Antibody design against a mycobacterial serine/threonine protein kinase: questions and answers

The target is a serine/threonine protein kinase from Mycobacteriales, and the sequence shown may be one domain of it.

Target sequence: MPSPSAVPPPPDTDHHIPADADRQGFLSYPGARCNYTNPAVVIARTADSALVICETGVGRFYYRGVGLQNGLSVEIDDPVQSGASFIATNNGVQYSVSPRALLITQGSSVLSNEPMLEYWSG

Starting antibody Fv, heavy chain then light chain, each numbered sequentially from its first residue: VH: QVQLVQSGAEVKKPGSSVKVSCKASGGSLSRYAISWVRQAPGQGLEWMGGINLRFDITNYAQKFQGRVTITADESTSTAYMELSSLRSEDTAVYYCARMLESDDKIHSPIDVWGQGTLVTVSS VL: AIRMTQSPSSVSASVGDRVTITCRASQGIKNDVAWYQQKPGRAPKLLISTASTLQSGVPSRFSGGGSGRGFTLTISSLQLEDFATYYCQQIQNSTPTFGQGTKVEIK

Computed backbone of the complex, before any changes:
């Protein structure tokens, strides 16, 4: 089955938070929501994952992500920002978040390369 | 140095609303989160909701969703909690509390509490 | 919502006793727990943040421990001023719930 029509976003909608999210992340995925009152600075979804990059009251970042098939979640402190990307590392596994993809690697091995279906940054 | 001073005790009838104020002295609210916590007589602490003024984010406990509204006025350094459709079970001391600004990336626990406001709901 | 269950509900103890209060979370919350002391007619006072970090001005006889789902508050040698009610609070998510409290009473 083909996807619904690939209509480019309207010119005036490039700052919208995904319809199923708020300023703290996805409403239906607790593992892809920020803690406490921390706002999300990135809200993103792939076919297999939902994730947020969150900012604390003191300006530090953390990553929260959940696998949509298995429900497993991870929270990773202090991702390194590089341009438009954030790189969060947990026990040797890197979660590289960019507007184009969620890339999960361990050393030189690519564990997952997931194109973004939705990406918002604040 | 920072103190949270709450409005005075109130007696209310069932079905009415109450609005409790919480004024910060010796500091500004603009960089803090304010929580509202209540305690019925002889009972434990119950978190009701909170507001983060820096990011304009408000969260409510599910039990109070639809009945509680938390707001703040930065120009007067005052936070407000309004609880509507009051019942006798809403008789409690209502506290406001400020989060400590912290190096902790995840949370700042409550570090300054107001003196409490007794709200009595009786017919 | 994350439930926090304290035990015991109350404890009778004497000055000098070691008192341990436990708090269990309904899911893993890392070390995102705070502990408060409350005396009658007064607002609560923060004792411990992030499971084990003692707040400034809190006597060293208080200590906190645990991670994941199970947490403890310990008073190594109970003093007269320690007779109070103690609460844990999970401080991980956007609805930071309290435990139901543990009353520490004089025996």
């Amino acid at each position: 089955m083909p996807s619904p029509s690939a209509v480019p976003p309207p010119p005036d909608t490039d700052h919208h938070i995904p319809a199923d999210a708020d300023r703290q992340g996805f409403l239906s995925y607790p593992g892809a929501r920020c803690n406490y009152t921390n706002p999300a600075v990135v809200i993103a979804r792939t076919a297999d994952s939902a994730l947020v990059i969150c900012e604390t009251g003191v300006g530090r970042f953390y990553y929260r992500g959940v696998g949509l098939q298995n429900g497993l979640s991870v929270e990773i402190d202090d991702p390194v920002q590089s341009g438009a990307s954030f790189i969060a590392t947990n026990n040797g596994v890197q979660y590289s978040v960019s507007p184009r993809a969620l890339l999960i690697t361990q050393g030189s091995s690519v564990l997952s390369n997931e194109p973004m279906l939705e990406y918002w940054s604040g | 140095q920072v103190q949270l001073v709450q409005s005075g005790a109130e007696v209310k009838k069932p079905g009415s609303s109450v609005k409790v104020s919480c004024k910060a002295s010796g500091g500004s609210l603009s960089r803090y989160a304010i929580s509202w916590v209540r305690q019925a007589p002889g009972q434990g602490l119950e978190w009701m909701g909170g507001i983060n003024l820096r990011f304009d984010i408000t969260n409510y406990a599910q039990k109070f969703q639809g009945r509680v509204t938390i707001t703040a006025d930065e120009s007067t350094s005052t936070a407000y909690m309004e609880l509507s459709s009051l019942r006798s079970e809403d008789t409690a001391v209502y506290y406001c509390a400020r989060m400590l600004e912290s190096d902790d990336k995840i949370h700042s626990p409550i570090d300054v509490w107001g003196q409490g406001t007794l709200v009595t709901v009786s017919s | 919502a994350i439930r926090m269950t304290q035990s015991p509900s109350s404890v009778s103890a004497s000055v000098g006793d070691r008192v341990t209060i436990t708090c269990r979370a309904s899911q893993g919350i890392k070390n995102d727990v705070a502990w408060y002391q409350q005396k009658p007619g007064r607002a609560p006072k923060l004792l411990i943040s992030t499971a084990s970090t003692l707040q400034s001005g809190v006597p060293s006889r208080f200590s906190g421990g645990g991670s994941g789902r199970g947490f403890t508050l310990t008073i190594s040698s109970l003093q007269l001023e320690d007779f109070a009610t103690y609460y844990c609070q999970q401080i991980q998510n956007s609805t930071p719930t309290f435990g139901q409290g543990t009353k520490v009473e004089i025996k």

All structures and binding effects described here are computed, not measured; however plausible, they remain predictions.

Q: The starting antibody is the current lead. Heavy-chain Ile57, in CDR-H2, packs against the target's Arg23, Gln24 and Pro39. What happens with the replacement Ile57Tyr?

A: The design ranks lower, a plain predicted loss, and the starting antibody remains the current lead. The model settles on no reliable placement for Tyr57, so its new contacts cannot be read. A likely reason is size: the bulky aromatic ring of Tyr may not fit where the smaller, branched Ile did.

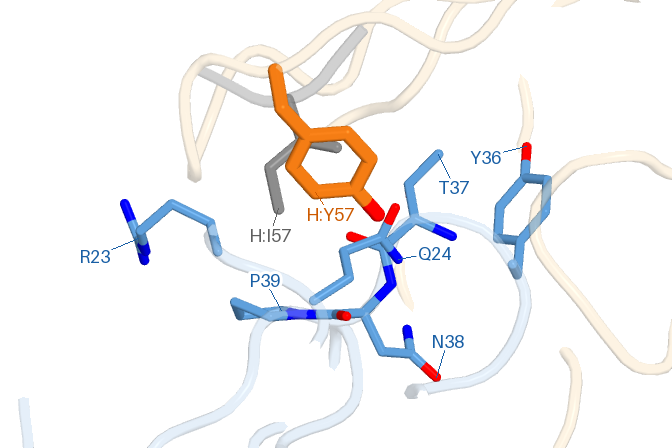
Close-up of heavy-chain Ile57Tyr laid onto the earlier design's pose, with the old side chain gray, the new one orange and target residues, including Arg23, Gln24 and Pro39, blue. These views use one predicted model apiece and draw its polar contacts as dashes; a bond that most other predictions lack is treated as absent in the text.

Q: At the same heavy-chain position, what does Ile57Thr do to the current lead?

A: Predicted affinity decreases by a large margin, so the lead is unchanged. Again the binding pose is too uncertain to show what the new residue touches. Thr is smaller and more polar than Ile, so it probably offers less greasy surface to Arg23, Gln24 and Pro39. Taken with the Tyr result, this hints that the spot suits a mid-sized aliphatic side chain.

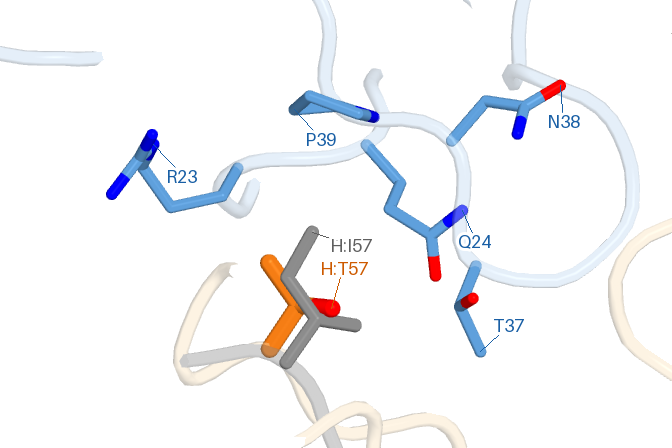
Close-up of heavy-chain Ile57Thr, with the target's Arg23, Gln24 and Pro39 among the residues drawn.

Q: The next design makes replacements in both chains at once: Asp103Asn and Ile106Pro in heavy-chain CDR-H3, and Gln92Tyr and Ser94Thr in light-chain CDR-L3. How does it compare with the current lead?

A: It brings a large predicted gain and becomes the current lead. Heavy-chain Asp103 loses its backbone hydrogen bond to the target's Arg60, and Asn103 makes only slight contact there. Residue 106 moves from packing on Asn35 and Tyr62 to packing on Arg60, Tyr62 and Asp77. On the light chain, Gln92 had paired backbone to backbone with Tyr36; Tyr92 instead packs on Pro30 and Arg64, and its backbone bonds to Asn35 and Arg64. Thr94 packs on Gln24 and Tyr36, where Ser94 made only light contact. The larger aromatic surface of Tyr92 may help, but the replacements came together and the credit cannot be divided.

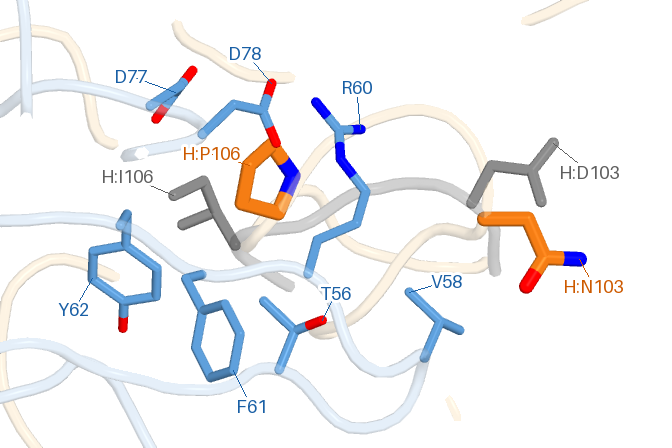
Close-up of heavy-chain Ile106Pro and Asp103Asn, with the target's Arg60, Tyr62 and Asp77 among the residues drawn.

Q: In this lead, heavy-chain His107, in CDR-H3, packs on the target's Asn35 and Tyr62 and hydrogen-bonds to Glu75. What does His107Ile change?

A: Almost nothing: the design ranks level with the current lead, which is kept. Ile107 packs on Asn35 alone, and the hydrogen bond to Glu75 is gone, as is one from heavy-chain Glu101 to the backbone of Gly57. Those losses would suggest a weaker binder, so the contacts do not explain the even result.

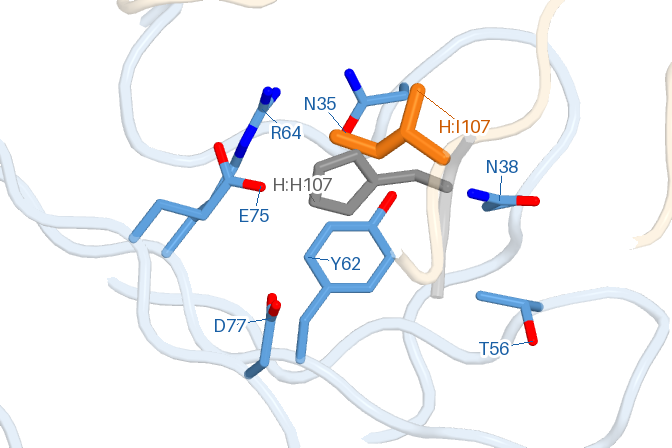
Close-up of heavy-chain His107Ile, with the target's Asn35, Tyr62 and Glu75 among the residues drawn.

Q: What if the heavy chain of the current lead takes Gly50Glu and Phe55Gln in CDR-H2 together with Lys105Asp and His107Arg in CDR-H3?

A: A large predicted loss follows, and the lead stands. Before the change, Phe55 packs on the target's Pro39 and Glu55 and bonds to Arg23 through its backbone, His107 contacts Asn35, Tyr62 and Glu75, and Gly50 and Lys105 sit only lightly against the target. Afterwards the model gives no trustworthy placement. Exchanging aromatic Phe55 for polar Gln plausibly costs packing, though no single replacement can be blamed.

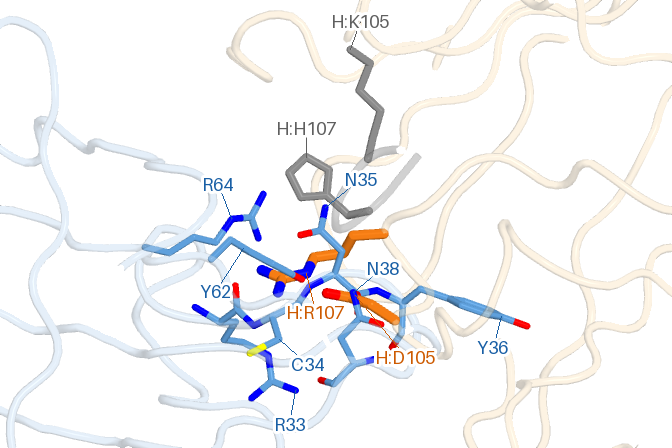
Close-up of heavy-chain His107Arg and Lys105Asp laid onto the earlier design's pose, with the target's Asn35, Tyr62 and Arg64 among the residues drawn.

Q: Heavy-chain Gly50 lies close to the target's Tyr36 and Thr37, touching them only slightly. What does Gly50Gln do on its own?

A: Predicted affinity decreases sharply, and the current lead is retained. No dependable pose emerges for the variant. Gly has no side chain, so the likeliest problem is bulk: Gln needs room that this close approach may not leave.

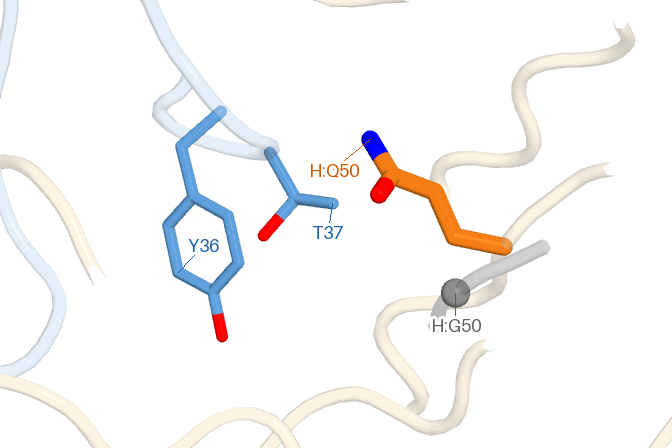
Close-up of heavy-chain Gly50Gln with the target's Tyr36 and Thr37.

Q: Another combined design carries heavy-chain Ile57Thr, Leu100Ile and Glu101Asn, plus light-chain Asp32Asn in CDR-L1. Where does it rank against the current lead?

A: Much lower, so it is set aside. In the lead, heavy-chain Ile57 packs on the target's Arg23, Gln24, Thr37 and Pro39; Glu101 hydrogen-bonds to the backbone of Gly57; and light-chain Asp32 forms a salt bridge with Arg64 and a hydrogen bond with Asn35. Leu100 has no steady contact. The variant's own pose is unreliable. Asn carries no charge, so Asp32Asn should give up the salt bridge, but its share of the loss cannot be separated from the rest.

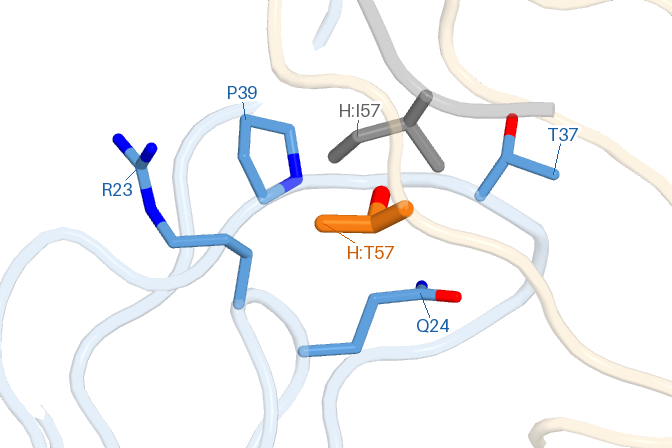
Close-up of heavy-chain Ile57Thr, with the target's Arg23, Gln24, Thr37 and Pro39.

Q: Light-chain Thr94 packs on the target's Gln24 and Tyr36. How does the current lead respond to Thr94Lys?

A: Badly, with a large predicted loss; Thr94 stays in the lead. The model cannot place the variant with confidence. Lys is longer than Thr and charged, which probably suits this small packing contact poorly.

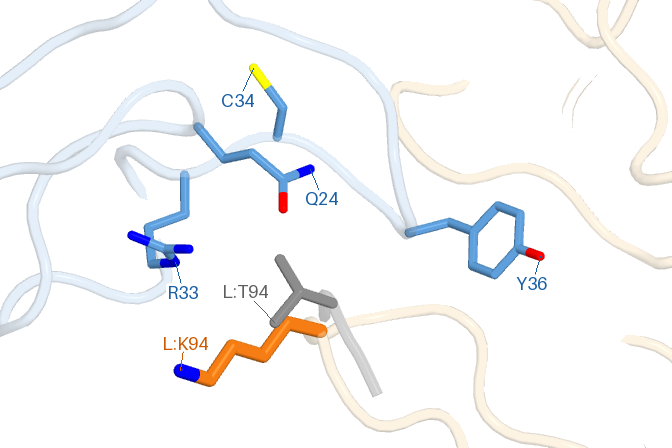
Close-up of light-chain Thr94Lys laid onto the earlier design's pose, with the target's Gln24 and Tyr36 among the residues drawn.

Q: What is the effect of heavy-chain Leu29Phe, Glu101Gln and His107Gly combined with light-chain Tyr92Gln?

A: The design ranks lower, a plain loss, and the lead does not change. Gln92 keeps the backbone hydrogen bonds to the target's Asn35 and Arg64 but loses Tyr92's packing on Pro30 and Arg64. Gly107 only grazes Asn35, Asn38 and Tyr62, and Gln101 no longer bonds to Gly57. Residue 29 has no steady contact either way. Heavy-chain Lys105 gains a salt bridge with Asp77, while Arg54 loses one with Glu55. Less side-chain surface at light-chain 92 and heavy-chain 107 is a plausible cause, though the two are not tested apart.

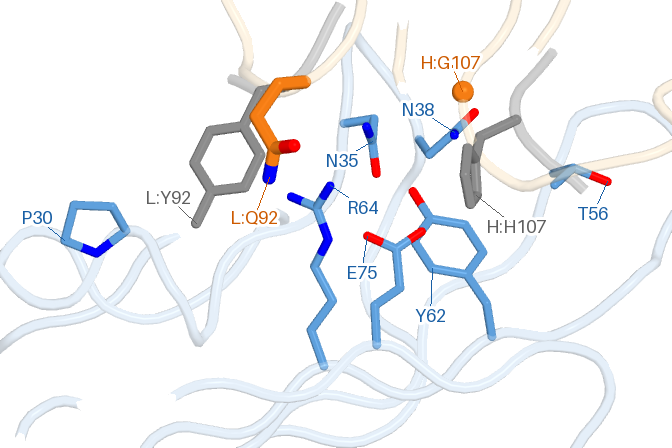
Close-up of light-chain Tyr92Gln and heavy-chain His107Gly, with the target's Pro30, Asn35, Tyr62 and Arg64 among the residues drawn.

Q: Light-chain Asn93 pairs backbone to backbone with the target's Tyr36. What does Asn93Lys do?

A: Predicted affinity falls far below that of the current lead, which is kept. Lys93 does find partners: salt bridges with Glu75 and Asp77, and packing on Tyr62. Yet the whole pose shifts, the pairing with Tyr36 disappears, and heavy-chain Arg54 loses its salt bridge with Glu55. The new charge pairs apparently do not repay what the shift costs.

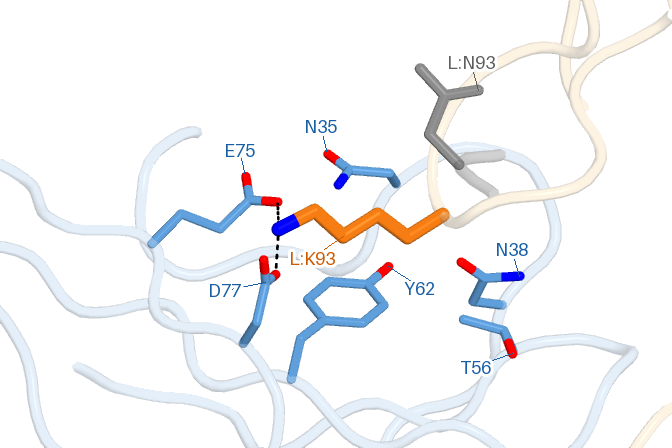
Close-up of light-chain Asn93Lys, the old binder laid onto the new pose, with the target's Tyr62, Glu75 and Asp77 among the residues drawn.

Q: In CDR-H1, heavy-chain Arg31 lightly touches the target's Gly57 and Val58, and Ser35 hydrogen-bonds to Tyr36. What do Arg31Leu and Ser35Ile do together?

A: They produce a large predicted loss, leaving the lead as it was. Neither new residue holds a steady contact, and heavy-chain Ala33 and Trp47 also stop packing on Tyr36. The Ile side chain cannot hydrogen-bond and is bulkier than Ser, which may disturb this area, but the pair was not tested separately.

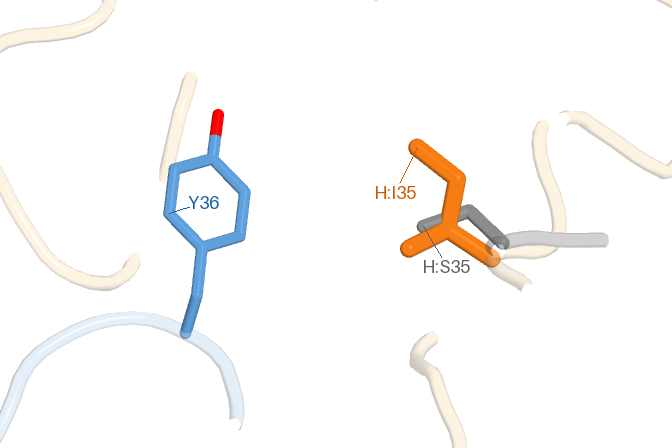
Close-up of heavy-chain Ser35Ile with the target's Tyr36.

Q: Light-chain Asp32 forms a salt bridge with the target's Arg64 and a hydrogen bond with Asn35, although it also sits near the like-charged Glu75. What does Asp32Gly do?

A: The design ranks far lower, and Asp32 remains in the lead. No firm pose is available for the variant. Gly has neither charge nor side chain, so it cannot replace the link to Arg64, the probable source of the loss.

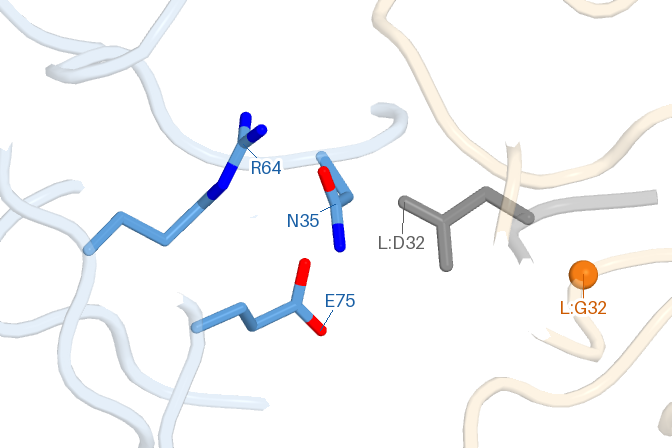
Close-up of light-chain Asp32Gly with the target's Asn35, Arg64 and Glu75.

Q: Two heavy-chain CDR-H2 replacements come next, Ile51Thr and Ile57Leu. How do they fare together?

A: Predicted affinity increases plainly, and this design is the new current lead. Leu57 packs on the same target residues as Ile57 did: Arg23, Gln24, Thr37 and Pro39. Residue 51 makes only slight contact before and after. Around Tyr36, heavy-chain Ala33, Ser35 and Trp47 lose contacts while light-chain Ile91 gains packing, and heavy-chain Tyr32 now packs on Val58. Leu is aliphatic and the same size as Ile, which fits the kept packing, but the gain belongs to the pair.

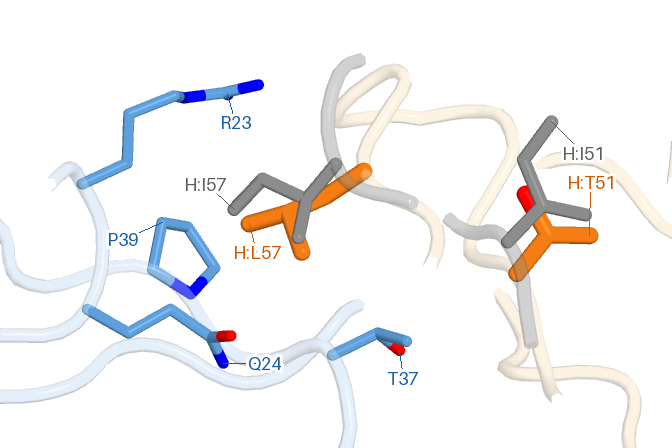
Close-up of heavy-chain Ile57Leu and Ile51Thr with the target's Arg23, Gln24, Thr37 and Pro39.

Q: Heavy-chain His107Ile returns, now in a lead that carries Thr51 and Leu57. Here His107 packs on the target's Asn35, Tyr62 and Glu75 and hydrogen-bonds to Asn35 and Glu75. What happens this time?

A: The design ranks higher, a plain predicted gain, and takes over as the current lead. Ile107 gives up the hydrogen bonds but keeps all the packing, which an aliphatic side chain can plausibly do well. Elsewhere, heavy-chain Asp104 gains a backbone hydrogen bond to Arg60, Pro106 packs on Phe61, and light-chain Lys30 packs on Ser73. The same replacement was neutral earlier, so its value seems to depend on the surrounding design.

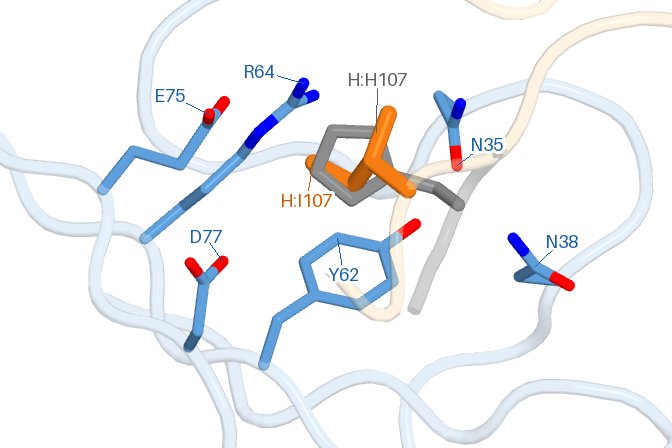
Close-up of heavy-chain His107Ile, with the target's Asn35, Tyr62 and Glu75 among the residues drawn.

This last design is the overall best, ranking far above the starting antibody in the predictions.

Best design, heavy chain then light chain: VH: QVQLVQSGAEVKKPGSSVKVSCKASGGSLSRYAISWVRQAPGQGLEWMGGTNLRFDLTNYAQKFQGRVTITADESTSTAYMELSSLRSEDTAVYYCARMLESNDKPISPIDVWGQGTLVTVSS VL: AIRMTQSPSSVSASVGDRVTITCRASQGIKNDVAWYQQKPGRAPKLLISTASTLQSGVPSRFSGGGSGRGFTLTISSLQLEDFATYYCQQIYNTTPTFGQGTKVEIK

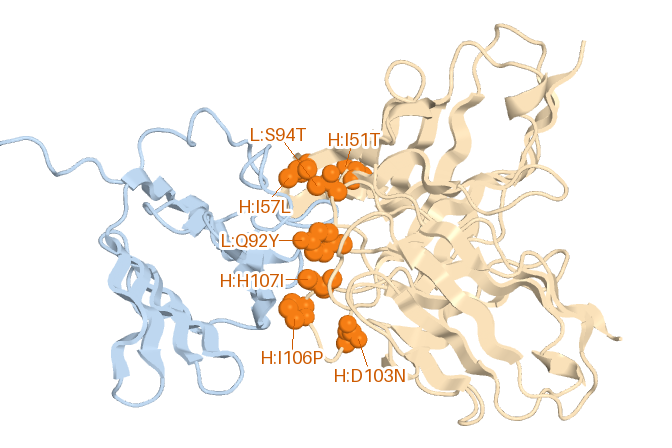
The whole final complex, with the target pale blue, the binder pale orange and the side chains that differ from the start shown as orange spheres.

What does this target want from a binder? At heavy-chain 57, the predictions favor an aliphatic side chain, Ile or Leu, against Arg23, Gln24, Thr37 and Pro39; Tyr and Thr both do worse. Heavy-chain 50 is best left as Gly, since Gln alone is heavily penalized. At heavy-chain 107, His and Ile both serve, with Ile ahead only in the later background; Gly and Arg appear only in losing combinations. Pro106 and light-chain Tyr92 arrived in a much improved group, so their separate worth is unproven.

On the light chain, an acidic Asp32 facing Arg64 is favored, and Gly there is costly. Asn93, paired with Tyr36 through its backbone, and the small Thr94 should not become Lys. Heavy-chain Phe55 and Arg54 also contribute in the final model, through packing and a salt bridge with Glu55, though Phe55 was altered only within a group and Arg54 never. Overall, the predictions favor fitted aliphatic and aromatic packing with a few well-placed charges, and they warn against bulk at tight spots and against new charges that shift the pose.